Student: The target is a RimI-like acetylase from Bacillaceae, with this sequence: MEVRQLTANDAEAYWELRLEALKKNPEAFASSYEEAILKDDPIKSTARNMESGATFGAFDKETLVGVITFVRGSGIKVRHKADLFAVYVTPEYRGKGAGRALLSRVIDYAKNQDALLKLSVSVVSTNERAKHLYKSFGFKTVYIEEKALYVQGRFLNEEHMVQYF

The starting minibinder is: MTEEEKKKLEEEIEKVKKEIKEKYPDIELKIKEKPGKLFLVAKYKGKKYYALLLKYGSNLTPGFKPEEVPEVIKKVIEKIVKKQNQ

Predicted complex (target, then binder):
């Protein structure tokens, strides 16, 4: 399994996995599948977005099976910190090290960024597997956001987790 | 899914594509096959849309059975047309 940073040439594979992710795990995303299927030319906008952040993909041969996105603060007051977003591994590859490999790669990337001091990630409070994985890399919960998402008729809490370098 | 089930699904999809083209002549649609997945790619009034139709080899949900795919295609297309005609 290879983990690498995605480029604009990977935008189609990324968007295809994104559609799966939104359908399979709606609680893991603020955006919705119903909105995604109505986006105009989403591959073009996805390719453009990959220019402004760092998205990493896990590949089984030629197949994209997992992703994680790193977004650094853009202004002088916030460029000491970054957030991880859009973390997903297709179910068939869960428990096989793809999530760990993605997280290891993005954290190595973050440690090589000049003057980056803080990395944050949010996770639905009931996702014990993801929380355990983040904790194993040094993330700690710093607060719980009650009613962070409204999904399928219920409110979900999120844990905001942070690691300092 | 067996080869016979896959062939029957492809035949039903081609029937639905024909029905949609007759109702909305300006629509262009294509079924994109990936390992274990089917996607709808639709172009209508200069805009391009993507939807996941089916994912094999995972727990199926009530709305993601192979036999339901033709109806899912119809529903997605109607949503796209409704959006563009608002």
């Amino acid at each position: 399994m290879e983990v690498r940073q995605l480029t604009a040439n990977d935008a189609e594979a990324y968007w295809e996995l994104r559609l799966e992710a939104l359908k399979k795990n709606p609680e893991a995303f603020a955006s919705s599948y119903e909105e995604a299927i109505l986006k105009d030319d989403p591959i073009k906008s996805t390719a453009r977005n990959m220019e402004s952040g760092a998205t990493f993909g896990a590949f089984d041969k030629e197949t994209l099976v997992g992703v994680i996105t790193f977004v650094r603060g853009s202004g002088i007051k916030v460029r000491h910190k970054a957030d991880l977003f859009a973390v997903y591994v297709t179910p068939e590859y869960r428990g096989k090290g793809a999530g760990r490999a993605l997280l290891s790669r993005v954290i190595d990337y973050a440690k090589n960024q000049d003057a980056l001091l803080k990395l944050s990630v949010s996770v639905v409070s009931t996702n014990e597997r993801a929380k355990h994985l983040y904790k194993s890399f040094g993330f700690k919960t710093v607060y719980i956001e009650e009613k962070a998402l409204y999904v399928q008729g219920r409110f979900l809490n999120e844990e905001h987790m942070v690691q300092y370098f | 899914m067996t080869e016979e089930e896959k062939k029957k699904l492809e035949e039903e999809i081609e029937k639905v594509k024909k029905e949609i083209k007759e109702k909305y002549p300006d629509i262009e649609l294509k079924i994109k096959e990936k390992p274990g997945k089917l996607f709808l790619v639709a172009k209508y009034k200069g805009k391009k849309y993507y939807a996941l139709l089916l994912k094999y080899g995972s727990n199926l949900t009530p709305g993601f059975k192979p036999e339901e795919v033709p109806e899912v295609i119809k529903k997605v297309i109607e949503k796209i047309v409704k959006k563009q005609n608002q």

Where do they meet?

Tutor: Binder strands lie against the target's helical stretch from Glu12 to Lys24 and its Tyr33 to Ile43 segment. Structures and outcomes here are computed, with each effect resting on a predicted rating of the interface, not a measurement. Each step mutates the template, the best binder so far.

Student: Take K32R with K48R. Lys32 pairs with target Glu12 and Glu16, and Lys48's backbone bonds to target Asp40 and Asp41. Is predicted binding worse?

Tutor: No, it's comparable, and the template stays. Arg32 pairs only with Glu12, while Arg48 keeps backbone bonds to Asp41. Both retain positive charge, which probably suits this acidic surface.

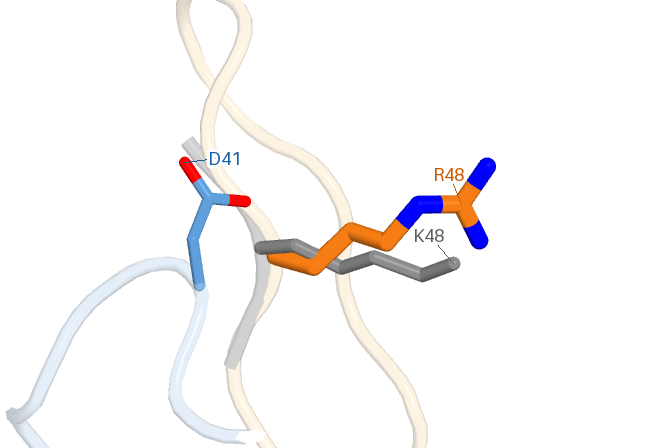
K48R beside target Asp41, with the old side chain gray, the new one orange and the target blue. In every panel, a dashed line is a polar contact in that particular model; the text counts only contacts that most of the models share.

Student: Phe39 rests against target Glu16 and Leu19, and Tyr50 against target Trp15, Pro42 and Ile43. Is modelled binding diminished by F39H with Y50I?

Tutor: Yes, greatly. No reliable complex emerges. Both rings may be needed to cover that largely nonpolar patch, though their effects aren't separated.

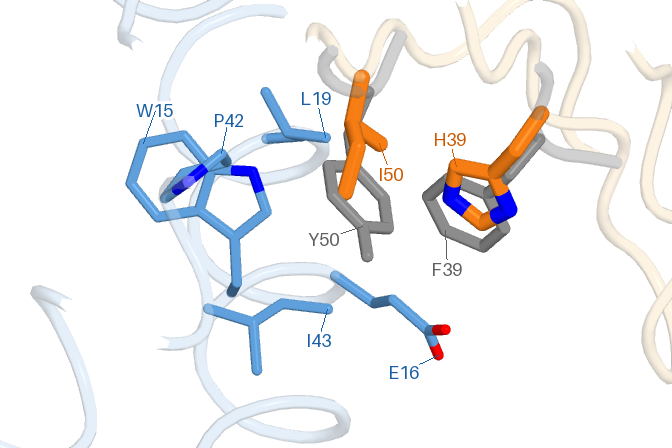
Y50I and F39H with target Trp15, Glu16, Leu19, Pro42 and Ile43.

Student: Lys55 touches target Glu20 and forms a salt bridge with target Glu92. Does K55T reduce predicted binding?

Tutor: No, it increases it greatly, and this becomes the template. Thr55 makes no lasting contact, while binder Tyr49 gains a hydrogen bond to target Asp40. The contacts don't readily explain so large a gain.

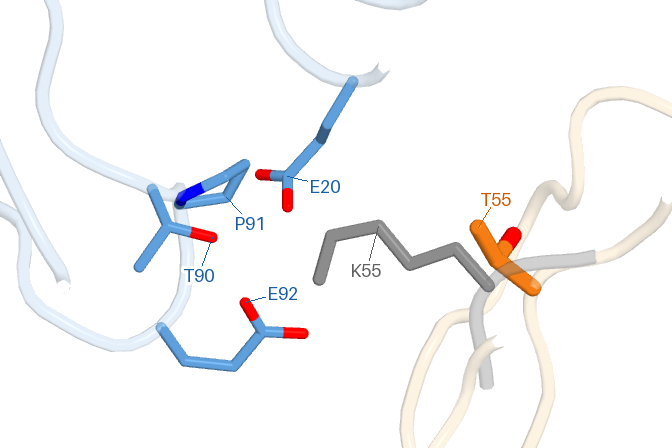
K55T near target Glu20, Thr90, Pro91 and Glu92.

Student: Lys37 pairs with target Glu20, Ala51 meets target Ile37, and Ile80 grazes target Leu38. Would K37E, A51L and I80F likely compromise the hold?

Tutor: Yes, severely, and the predicted placement becomes uncertain. Glu37 could repel the target's Glu20, and the larger side chains could crowd the interface.

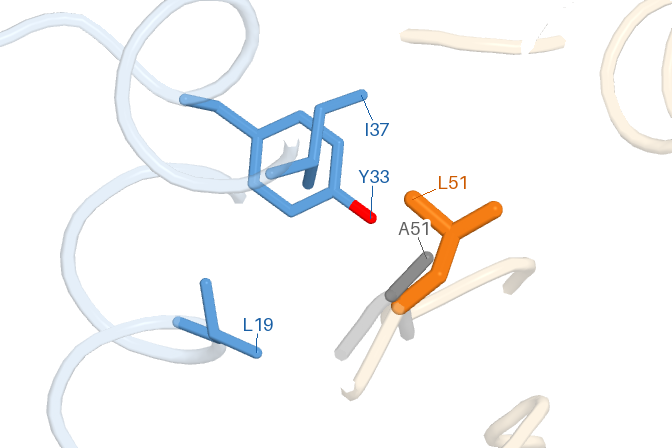
A51L with target Leu19, Tyr33 and Ile37.

Student: Next come K48N, L52I and K83W. Lys48 bonds to target Asp41, Leu52 contacts target Glu20 and Tyr33, and Lys83 engages target Asp40 and Leu38's backbone. Is this variant predicted to bind worse?

Tutor: Yes, worse. Asn48 adds a hydrogen bond to Asp41, and Ile52 also reaches target Leu19 and Lys23, but Trp83 merely leans on Leu38. Losing Lys83's polar bonds may outweigh those additions.

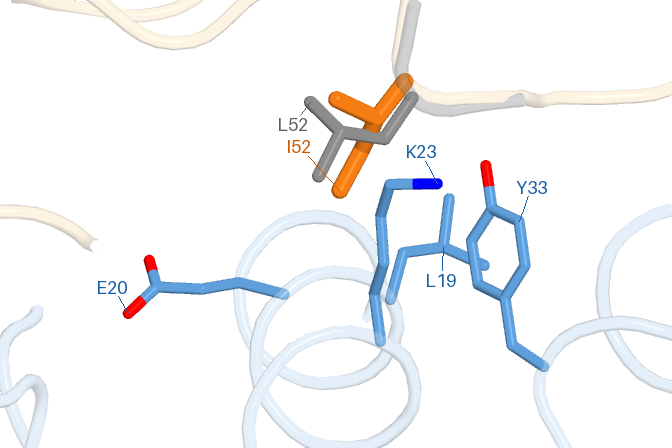
L52I among target Leu19, Glu20, Lys23 and Tyr33.

Student: Phe39 and Tyr50 cover the patch around target Leu19 and Trp15, while Val76 brushes target Ile37. Is expected binding diminished with F39L, Y50S and V76R?

Tutor: Yes, sharply, with no dependable binding arrangement. Removing both rings again plausibly uncovers the patch, although a charged Arg76 near Ile37 could contribute.

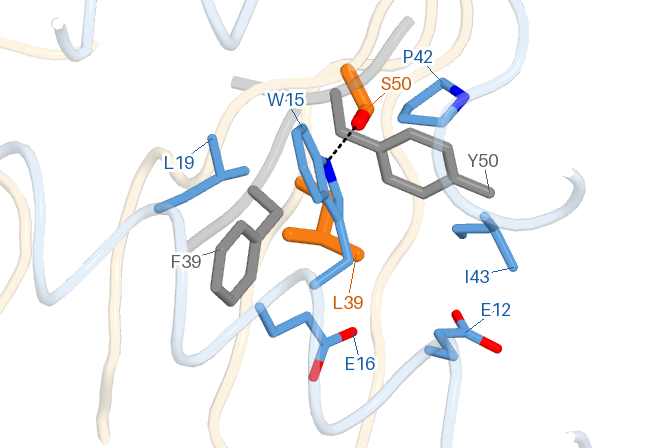
Y50S and F39L around target Trp15, Glu16, Leu19, Pro42 and Ile43.

Student: Lys34 pairs with target Glu16, Lys47 lies against target Asp40, and Ala51 against target Ile37. Do K34R, K47A and A51L reduce modelled binding?

Tutor: Yes, they reduce it. Arg34 bridges target Glu12 and Glu16, though binder Lys32 loses Glu16. Ala47 and Leu51 keep the same partners, so the contacts leave the cause unclear.

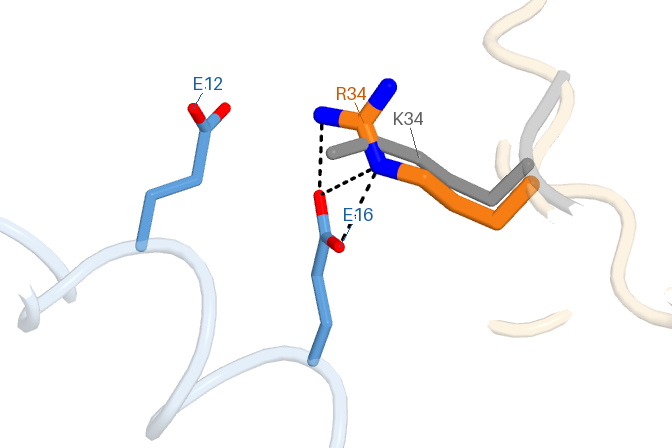
K34R facing target Glu12 and Glu16.

Student: Lys32 pairs with target Glu12 and Glu16, Lys37 with target Glu20, and Phe39 covers target Glu16 and Leu19. Would K32L, K37R and F39G likely loosen the hold?

Tutor: Yes, the prediction is far worse. Arg37 preserves its salt bridge, but Leu32 only skims Glu16 and Gly39 has no stable contact. The lost charge and missing ring probably matter most.

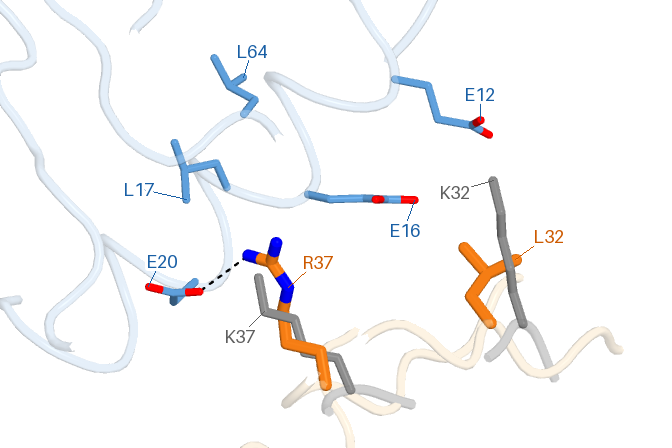
K37R and K32L near target Glu12, Glu16 and Glu20.

Student: What about A51L alone, where alanine meets target Ile37? Is predicted binding worse?

Tutor: Yes, far worse. Leu51 still touches Ile37, and binder Val76 now does too, but binder Lys34 lies less closely against target Glu16. I infer that extra bulk disturbs the strand's fit, which may also have hurt both earlier combinations containing A51L.

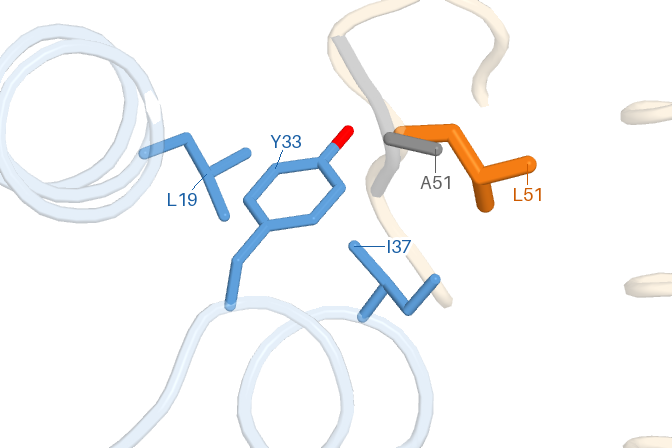
A51L beside target Leu19, Tyr33 and Ile37.

Student: Lys34 pairs with target Glu16, and Lys48 holds target Asp41 through its backbone. Is computed binding diminished by K34R with K48H?

Tutor: No, it is enhanced, and both enter the template. Arg34 spans target Glu12 and Glu16, His48 adds a hydrogen bond to Asp41, and binder Tyr50 gains one to Glu12, although binder Lys32 releases Glu16. The richer polar network probably helps, but neither mutation earns sole credit.

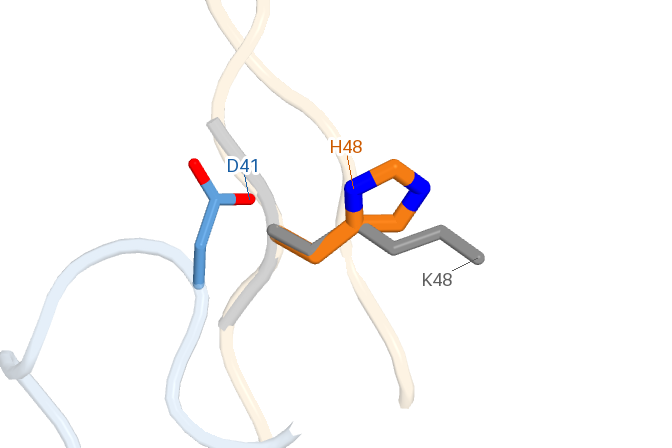
K48H beside target Asp41.

Student: Thr61, in a binder loop, just brushes target Lys24. Does T61S reduce predicted binding?

Tutor: No, binding holds, and the template is unchanged. Serine makes the same faint contact, so threonine's methyl group seems to contribute little.

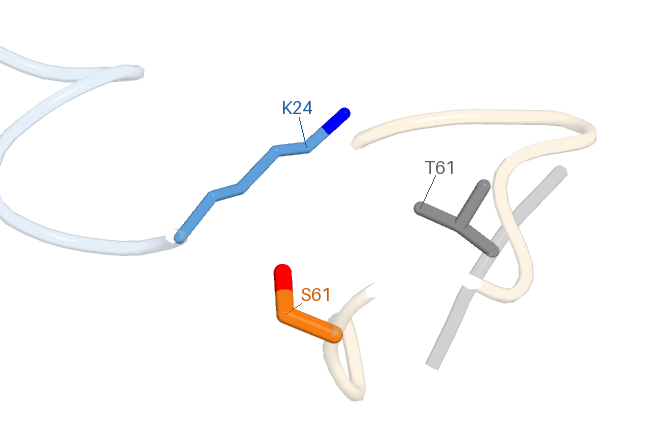
T61S near target Lys24, with the old binder laid onto the new pose.

Student: Consider Y49F, Y50K and L52I. Tyr49 lines target Leu38 to Asp40, hydrogen bonding to Asp40. Tyr50 bonds to target Glu12 and covers Trp15, Pro42 and Ile43. Leu52 meets target Glu20 and Tyr33. Would the hold likely suffer?

Tutor: Yes, it is expected to weaken greatly. Phe49 loses the hydrogen bond, Ile52 spreads its contacts, and binder Lys83 loses its bonds. Lys50 pairs with target Glu12 and Glu16 but abandons the Trp15 patch. Salt bridges seem a poor substitute for that nonpolar cover.

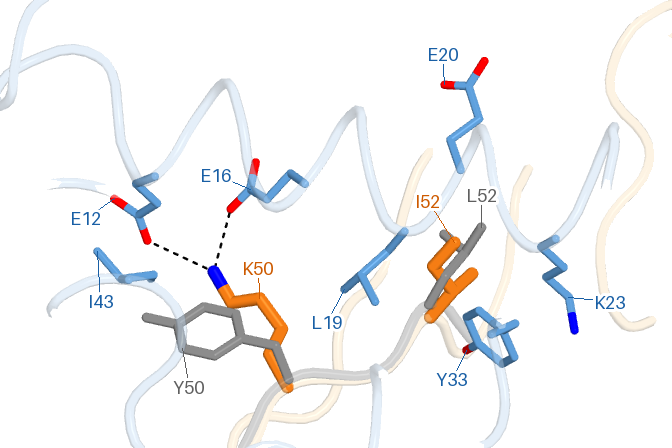
Y50K and L52I with target Glu12, Glu16, Leu19, Glu20, Lys23 and Tyr33.

Student: Lys32 pairs with target Glu12, Phe39 meets target Glu16 and Leu19, and Tyr50 covers the Trp15 patch. Is predicted binding worse with K32V, F39Y and Y50K?

Tutor: Yes, much worse. Tyr39 keeps the ring's contacts and bonds to Glu16's backbone, but Val32 forms no salt bridge and Lys50 again leaves the patch for the glutamates. Those two losses are the likelier causes.

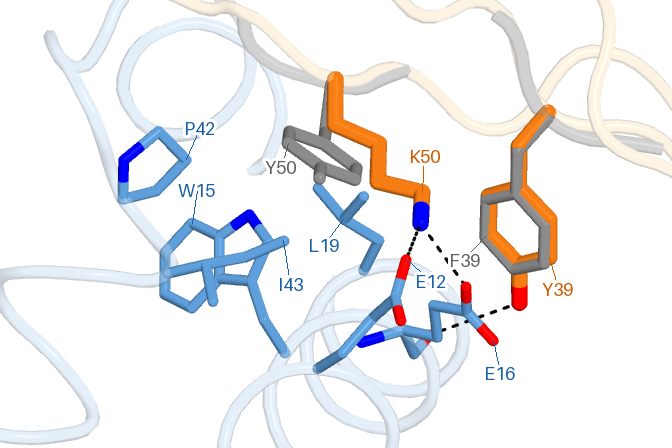
Y50K and F39Y among target Glu12, Trp15, Glu16, Leu19, Pro42 and Ile43.

Student: Arg34 bridges target Glu12 and Glu16, Phe39 covers target Glu16 and Leu19, and Val76 grazes target Ile37. Is modelled binding diminished by R34W, F39M and V76L?

Tutor: Yes, heavily. Leu76 settles against Ile37, but Trp34 lies over target Glu12, Ala13 and Glu16 without pairing charges, and Met39 misses Leu19. Either loss could explain it.

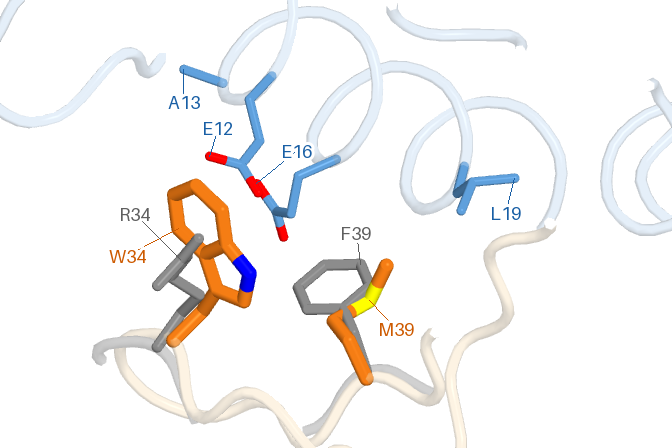
R34W and F39M with target Glu12, Ala13, Glu16 and Leu19.

Student: Thr55 now touches target Lys24, Tyr56 has no lasting contact, and Phe64 rests on target Lys23. Do T55K, Y56L and F64D reduce predicted binding?

Tutor: No, they increase it, and all are kept. Lys55 regains target Glu20 and Glu92, Asp64 pairs with Lys24, and Leu56 makes no consistent contact. Binder Leu52 also engages Lys23, and binder Ser58 bonds to Glu92. Since removing Lys55 helped earlier, its value apparently depends on its surroundings, perhaps including Asp64.

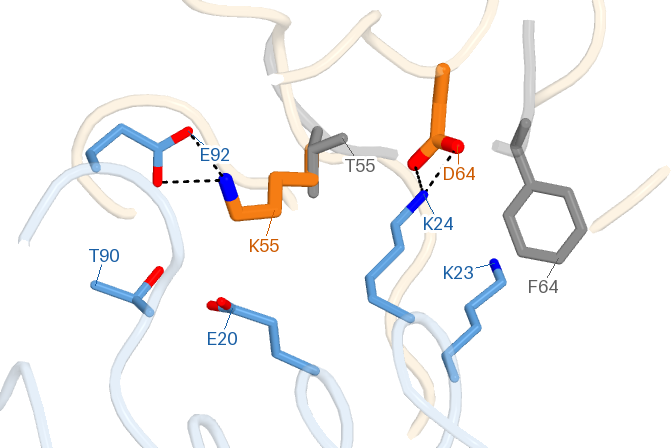
T55K and F64D near target Glu20, Lys23, Lys24 and Glu92.

Student: Which design is best overall?

Tutor: The one carrying K34R, K48H, Y56L and F64D, predicted to bind far better than the start: MTEEEKKKLEEEIEKVKKEIKEKYPDIELKIKERPGKLFLVAKYKGKHYYALLLKLGSNLTPGDKPEEVPEVIKKVIEKIVKKQNQ

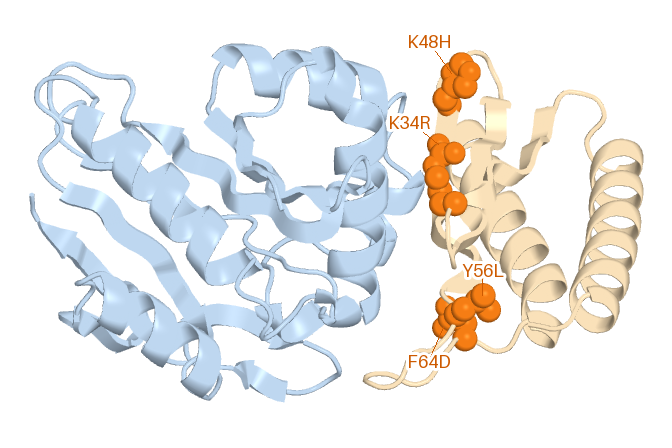
The final complex, with the target pale blue, the binder pale orange and side chains differing from the start as orange spheres.

Student: So what does this target want?

Tutor: The predictions favor positive side chains at binder positions 32, 34 and 37, facing target Glu12, Glu16 and Glu20. They favor aromatic rings at binder 39 and 50, over target Leu19 and the Trp15, Pro42 and Ile43 patch, and a small Ala51 against target Ile37. Binder His48, Tyr49 and Lys83 supply polar bonds around target Asp40 and Asp41, while binder Asp64 complements target Lys24 and Leu52's backbone bonds to target Tyr33.

Most of this is inferred from combined mutations. The clearest thing to avoid is bulk like leucine's at 51. The predictions also discourage removing either ring or stripping the positive charges that face Glu12, Glu16 and Glu20, even in exchange for new contacts.